Biochemist: The target is an EthD domain-containing protein from Basidiomycota.

Target sequence: MTFTVLITVWRKPGMSMEAFYDHYENVHMPLIRELAGDKIPISHNRLYVERTGTELKERMVQPSECGDGIDYDAVAELNFEDEAHNLAYWKVLYAPEAQGRLTEDEYKFMDRSKLRIVSMYKKELMIRNDFHAGKDSVEKYSFLPHGKFA

Starting minibinder sequence: NLMFRLYLISLLSELMEAVKASADKIKDDPELRELADRIYRLAERLKKRAEEGESEEIPREADIAFMALWGYIRAVEEGDEDARRRARELLDQ

Co-folded model of the target and the binder:
């Protein structure tokens, strides 16, 4: 059983979604990897909300009584082996020097006044049986030069 | 909540120890000594406020303390003059 944390992130005011995505992936994530070392989570998924300008781009529209409850710009799901692994990760990231580096970078692309980190009660998966993970032999592509988006 | 507050108190204590550990490195630099003292006193005040459980503004001021510490460390360890200036600017706001 994994220990799962959800992080909701708002982009820095005035920043385009493309600039937010680029900094998050190409500057912030390498910094996290450097600081965390062997304590990185088992998986760290980042989901970026699709917007047209400032508006949420919804695929299926039914009016919601809770208004625009999705005002964040990204969601990250972090999975750890257990709670102890999660604590070790945060302990490394929040060491005084590392915290200063991390916080300095976060102010460049996110609104830290709105950042939220929440423990998940449970995570359940449905994966089709014909979907392979490709975990053994699949060569990882970075965002390759010929297929890279800015 | 109580767990976040205890964690913050621990981090601020570690910040204060990191500043104290640099004392020998800065004994001949009055500006760095002043910067160190300001960072230490800020962290000390924030730690007391966190122990008292009262302020919602502690996270923002803690950000300043840790970013100032990072700039201070670069100034001490690397002689980074831009980092020194940045640390002072953070503390002056």
């Amino acid at each position: 059983m994994t220990f799962t944390v959800l992080i909701t992130v708002w982009r820095k005011p005035g920043m385009s979604m493309e600039a937010f995505y680029d900094h998050y992936e190409n500057v912030h994530m390498p910094l996290i990897r450097e600081l965390a070392g062997d304590k990185i989570p088992i998986s760290h998924n980042r989901l970026y909300v699709e917007r047209t300008g400032t508006e949420l781009k919804e695929r299926m529209v039914q009016p919601s009584e809770c208004g625009d409850g999705i005002d964040y710009d990204a969601v990250a799901e972090l999975n750890f082996e257990d709670e102890a692994h999660n604590l070790a990760y945060w302990k490394v990231l929040y060491a005084p020097e590392a915290q200063g580096r991390l916080t300095e970078d976060e102010y460049k692309f996110m609104d830290r006044s709105k950042l939220r980190i929440v423990s998940m009660y449970k995570k359940e998966l449905m994966i089709r049986n014909d979907f392979h993970a490709g975990k053994d032999s699949v060569e990882k592509y970075s965002f390759l030069p010929h297929g890279k988006f800015a | 909540n109580l767990m976040f507050r205890l964690y913050l108190i621990s981090l601020l204590s570690e910040l204060m120890e990191a500043v104290k550990a640099s004392a020998d490195k800065i004994k001949d630099d009055p500006e760095l000594r002043e910067l160190a003292d300001r960072i230490y006193r800020l962290a000390e005040r924030l730690k007391k406020r966190a122990e008292e459980g009262e302020s919602e503004e502690i996270p923002r001021e803690a950000d300043i303390a840790f970013m100032a510490l990072w700039g201070y460390i670069r100034a001490v360890e690397e002689g980074d003059e831009d980092a020194r200036r940045r640390a002072r600017e953070l503390l002056d706001q």

Structural biologist: Every structure and binding outcome here comes from computation, not from measurement.

Biochemist: What does E14->M do in the binder's first helix?

Structural biologist: It is predicted to impair binding severely. E14 rests against target P96, whereas the mutant has no reliable placement on the target. That contact alone doesn't explain so large a loss.

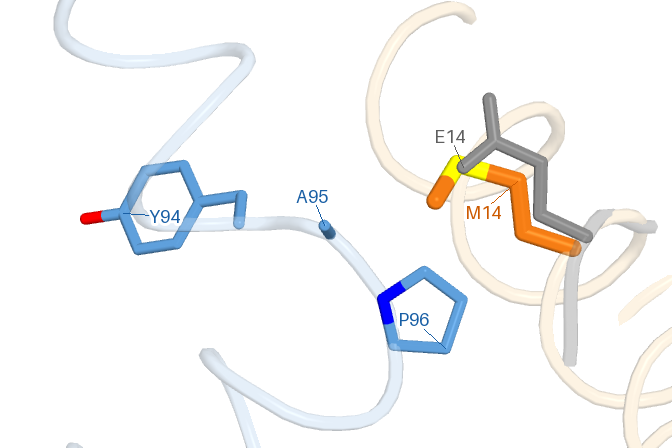
E14->M overlaid on the parent pose, with the old side chain gray, the new one orange, and target Y94, A95 and P96 blue. These views use one predicted model apiece and draw its polar contacts as dashes; the description keeps to bonds found in a majority of the models.

Biochemist: What about L11->I in helix 1 with D63->T in helix 3?

Structural biologist: The pair is expected to hurt badly. Binder L11 lies against target Y94, while D63 touches target T103, hydrogen-bonds to Y107 and forms a salt bridge with R112. The mutant cannot be placed with confidence. Threonine lacks the charge for that bridge, but either mutation could be responsible.

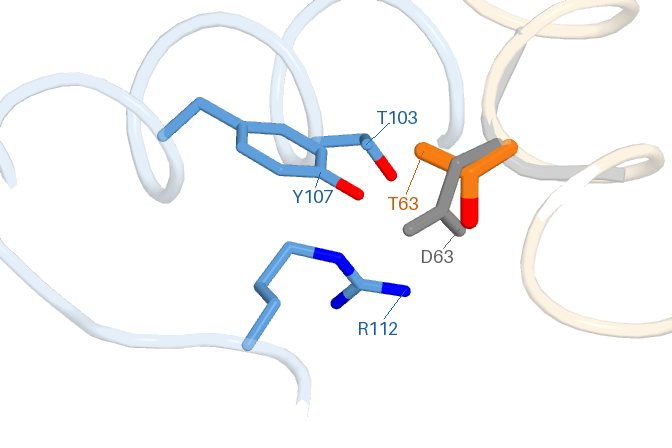
D63->T overlaid on the parent pose, beside target T103, Y107 and R112.

Biochemist: And L69->F in helix 3?

Structural biologist: In this background, it is predicted to impair binding sharply. The leucine contacts target P96, and with the bulkier ring no convincing complex emerges. The starting design remains the parent sequence.

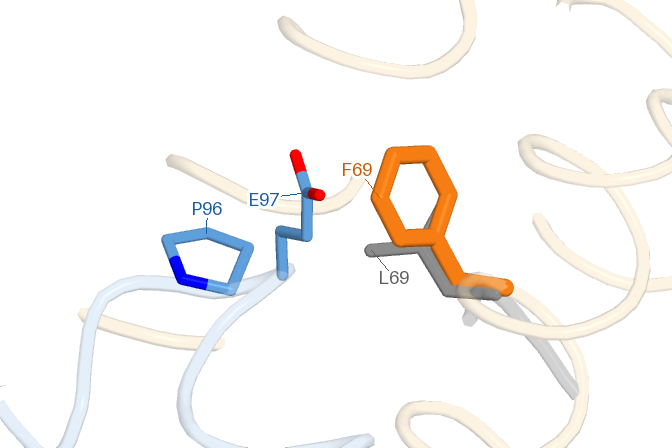
L69->F overlaid on the parent pose, near target P96 and E97.

Biochemist: How does Y7->L in helix 1 fare with P59->Q in helix 3?

Structural biologist: Together they are predicted to improve binding, and this mutant becomes the parent sequence. Binder Y7 hydrogen-bonds to the backbone of target W90 and leans on Y94, while L7 has no consistent contact in this model. Q59 grazes target R112, where proline has no steady partner, and binder E77 now sits near the like-charged target E97. These contacts don't explain the gain. Removing proline may steady the helix, but neither mutation is tested alone.

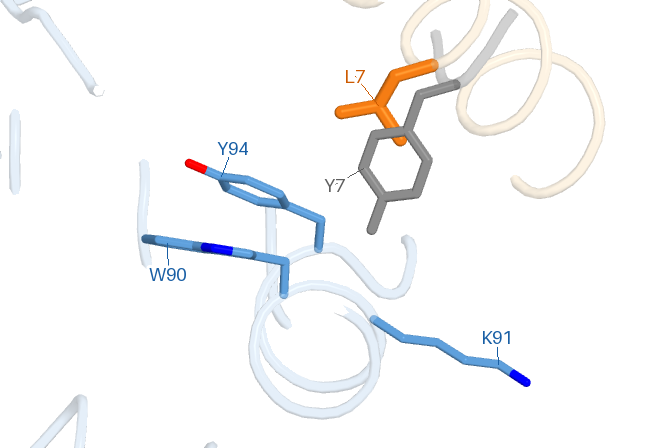
Y7->L with target W90, K91 and Y94.

Biochemist: What happens with F66->Y, also in helix 3?

Structural biologist: That is expected to hurt. Both rings lie against target P96 and Q99. The mutant also brings binder L7 onto target Y94 and separates binder E77 from target E97, so the contacts reveal no obvious fault. Perhaps the added hydroxyl is costly to bury.

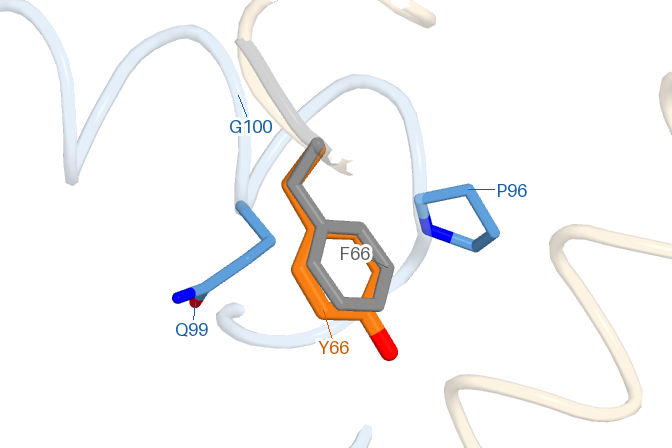
F66->Y with target P96, Q99 and G100.

Biochemist: And next door, M67->Q?

Structural biologist: Glutamine is predicted to impair binding greatly. Methionine stretches across target T103, E104 and Y107, while the mutant finds no dependable pose. The two side chains are similar in length, which suggests that methionine's nonpolar character matters.

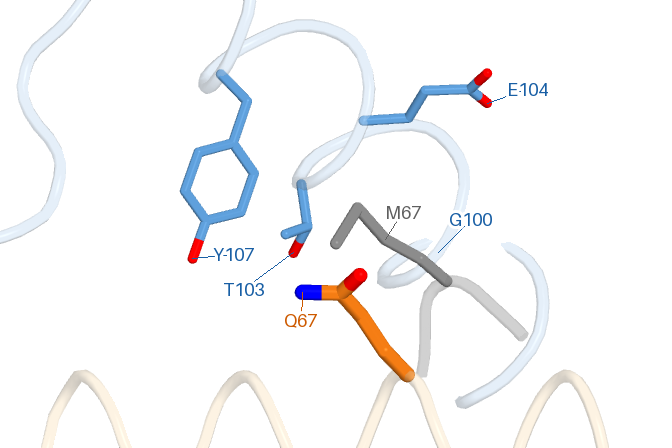
M67->Q with target G100, T103, E104 and Y107.

Biochemist: What does L69->F do now that the parent sequence carries L7 and Q59?

Structural biologist: Here it is predicted to improve binding greatly, and it joins the parent sequence. Leucine reaches only target P96, but the ring covers both P96 and E97, and binder A18 also meets P96. The broader surface plausibly fits more snugly. Since the same mutation is expected to hurt the starting design, its value depends on position 7, position 59 or both.

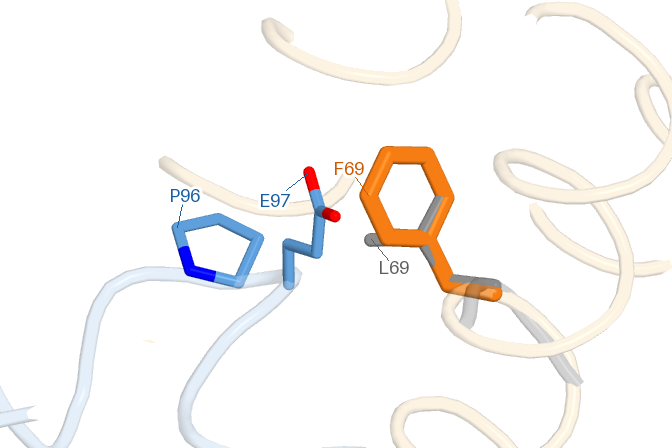
L69->F with target P96 and E97.

Biochemist: How about F66->I?

Structural biologist: Isoleucine is expected to hurt a great deal. The parent's ring sits on target P96 and Q99, and without it the binder has no trustworthy placement. A shorter, beta-branched side chain probably cannot replace that flat face.

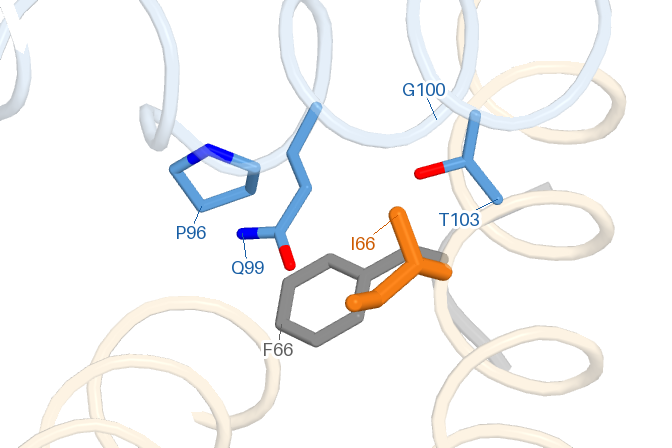
F66->I overlaid on the parent pose, with target P96, Q99, G100 and T103.

Biochemist: What of Q59->N with R60->D, early in helix 3?

Structural biologist: This mutant is predicted to impair binding severely. In the parent, Q59 just brushes target R112 and R60 brushes target Y107, yet the mutant yields no reliable complex. Such light contacts hardly account for it. Both replacements favor helices less, which might contribute.

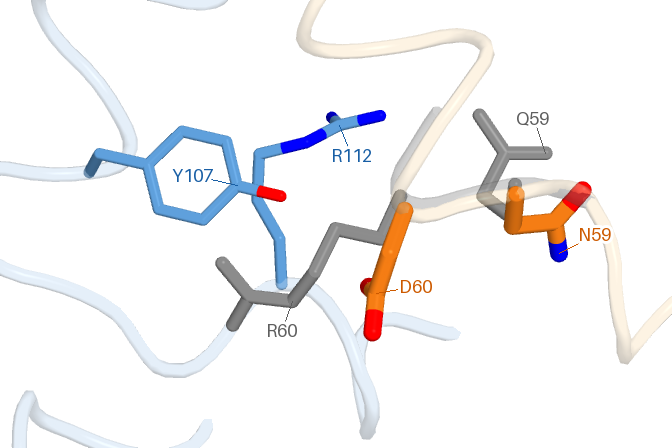
Q59->N and R60->D overlaid on the parent pose, near target Y107 and R112.

Biochemist: And E56->D in a loop, together with W70->R in helix 3?

Structural biologist: They are expected to hurt badly. Binder E56 has no lasting target contact, whereas W70 spreads over target E97, G100 and R101. The mutant's position is uncertain. Losing the large ring seems the likelier cause, though the pair doesn't isolate it.

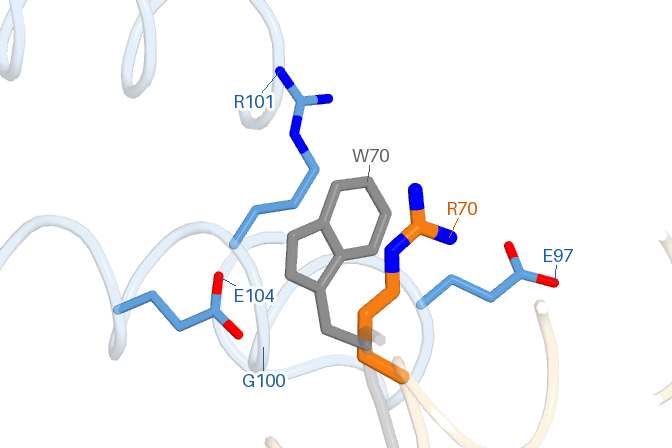
W70->R with target E97, G100, R101 and E104.

Biochemist: What if M67->H is combined with F69->Y?

Structural biologist: The combination is predicted to impair binding heavily. H67 keeps only target T103, losing E104 and Y107, and Y69 keeps target P96 but loses E97. The binder shifts, bringing its M3 onto target L87 and its L7 and L11 onto target K91. Meanwhile, binder D63 loses its packing against target T103 and Y107, along with the hydrogen bond. The new helix 1 contacts apparently cannot repay what helix 3 gives up.

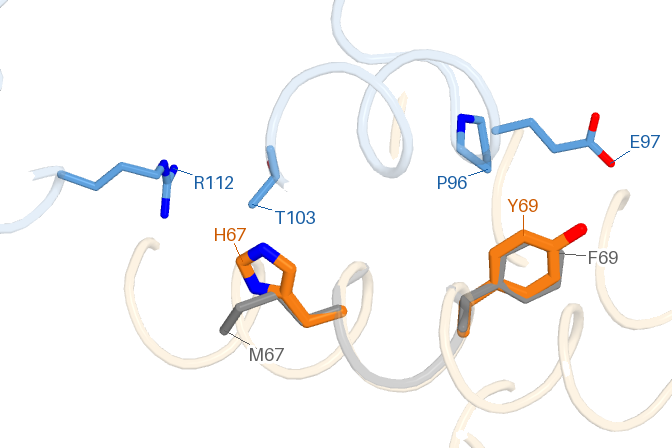
M67->H and F69->Y, with the parent binder overlaid on the new pose, beside target P96, E97, T103 and R112.

Biochemist: How do L11->Y and F66->L fare?

Structural biologist: They are expected to hurt. The partners are unchanged, with binder position 11 on target Y94 and position 66 on target P96 and Q99. Extra bulk at 11 or the missing ring at 66 could worsen the fit, but the contacts don't say which.

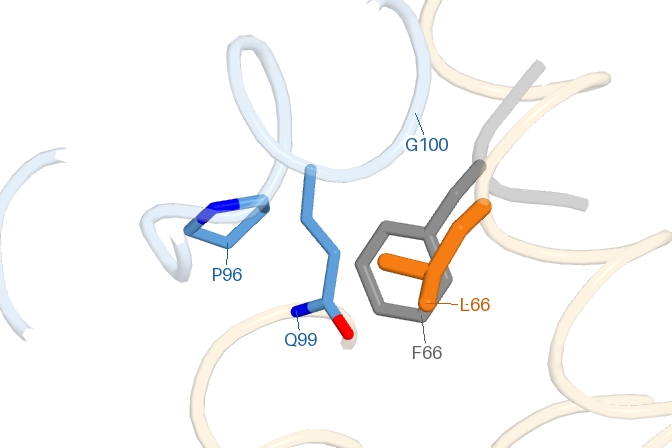
F66->L with target P96, Q99 and G100.

Biochemist: What does W70->K do by itself?

Structural biologist: It is predicted to impair binding drastically. Tryptophan's contacts with target E97, G100 and R101 give way to a complex too uncertain to interpret. Glycine leaves room on a helix surface for a broad ring, and a thin, charged lysine probably fills that space poorly.

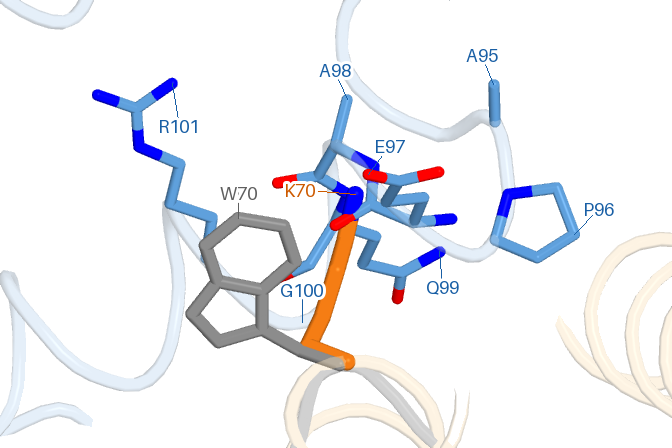
W70->K overlaid on the parent pose, with target residues A95 through R101.

Biochemist: And L11->G, back in helix 1?

Structural biologist: Glycine is expected to help, and it is carried into the parent sequence. Leucine presses on target Y94, while G11 only skims Y94 and P96. Binder A18 leaves target P96, but binder M3 gains target L87 and W90, and binder F4 also reaches W90. Although glycine usually destabilizes helices, removing this side chain may let the start of helix 1 settle against the target.

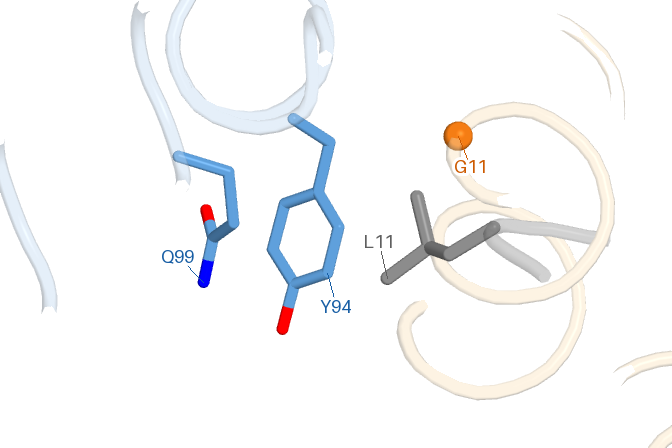
L11->G with target Y94 and Q99.

Biochemist: What about W70->Y?

Structural biologist: Predicted binding is about the same, so W70 stays. Tyrosine keeps target E97, G100 and R101 and adds E104, while binder E77 is no longer close to target E97. Set beside the lysine mutant, this suggests that an aromatic face is what counts.

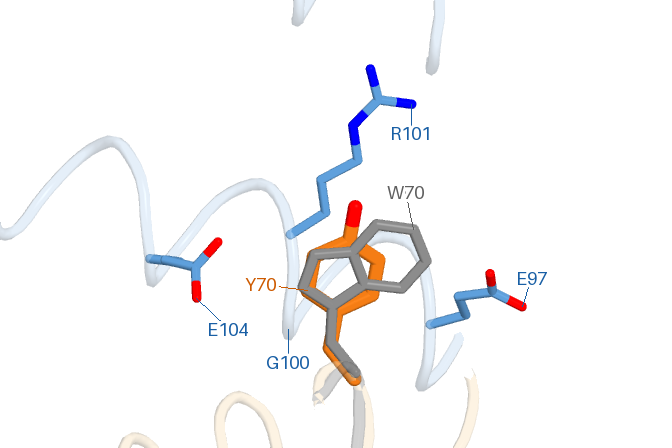
W70->Y with target E97, G100, R101 and E104.

Biochemist: How does M67->R compare with the parent sequence?

Structural biologist: It is predicted to impair binding. Arginine touches the same target residues, T103, E104 and Y107, though binder M3 loses target W90. Its long aliphatic stem may partly imitate methionine, while its charged tip may be harder to accommodate.

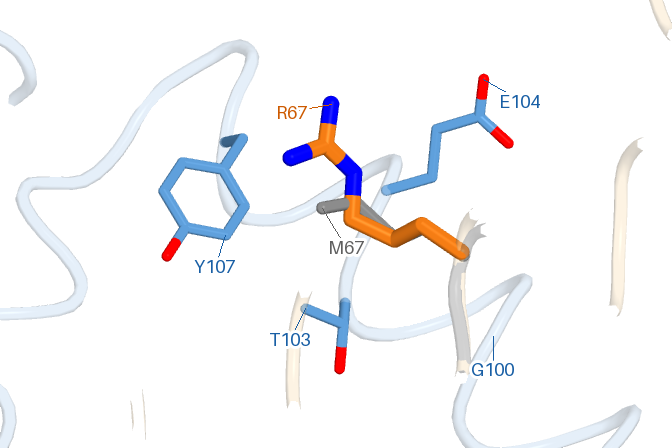
M67->R with target G100, T103, E104 and Y107.

Biochemist: And M3->V, near the start of helix 1?

Structural biologist: It is expected to make little difference, and M3 is retained. Methionine contacts target L87 and W90, whereas valine scarcely reaches L87. Those particular contacts therefore seem to contribute little.

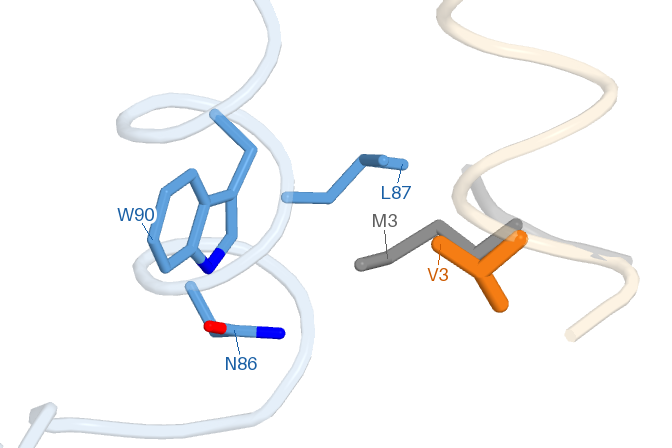
M3->V with target N86, L87 and W90.

Biochemist: What happens with D63->L and M67->L?

Structural biologist: The two are expected to hurt severely. No credible pose replaces the parent's contacts with target T103, E104, Y107 and R112. Leucine can make neither the hydrogen bond nor the salt bridge of binder D63, and it is shorter than methionine at 67, but their effects can't be separated.

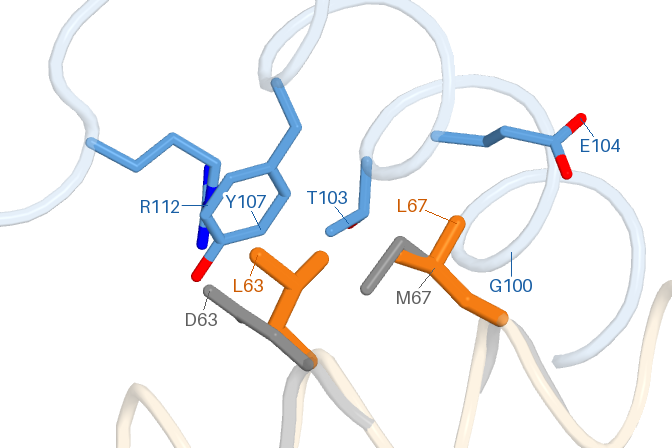
D63->L and M67->L overlaid on the parent pose, with target G100, T103, E104, Y107 and R112.

Biochemist: Which design ranks highest overall?

Structural biologist: The one carrying Y7->L, L11->G, P59->Q and L69->F, which together are predicted to improve binding greatly over the start. Its interface is modelled with confidence.

Its sequence is: NLMFRLLLISGLSELMEAVKASADKIKDDPELRELADRIYRLAERLKKRAEEGESEEIQREADIAFMAFWGYIRAVEEGDEDARRRARELLDQ

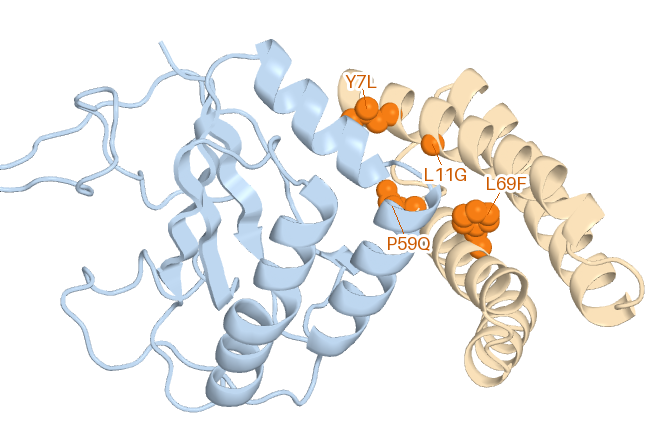
The whole final complex, with the target pale blue, the binder pale orange and the side chains that differ from the start as orange spheres.

Biochemist: So what does this target want from a binder?

Structural biologist: The predictions favor a largely aromatic face on binder helix 3. That means phenylalanine at 66 against target P96 and Q99, phenylalanine at 69 against target P96 and E97, and tryptophan or tyrosine at 70 over target E97, G100 and R101. The advantage of F69 appears only in the background carrying L7 and Q59. Methionine is preferred at 67, across target T103, E104 and Y107. Aspartate at 63 supplies polar links to target Y107 and R112, though it is never changed alone.

On helix 1, the predictions favor glycine at 11 and glutamate at 14, beside target P96. In the final model, binder F4 and L7 both lie against target W90 and Y94, while position 3 accepts methionine or valine. They disfavor methionine at 14, tyrosine or isoleucine at 66, glutamine or arginine at 67, and lysine at 70, so the changes to avoid are mainly those that remove a ring from the helix 3 face or add polarity at 66 or 67.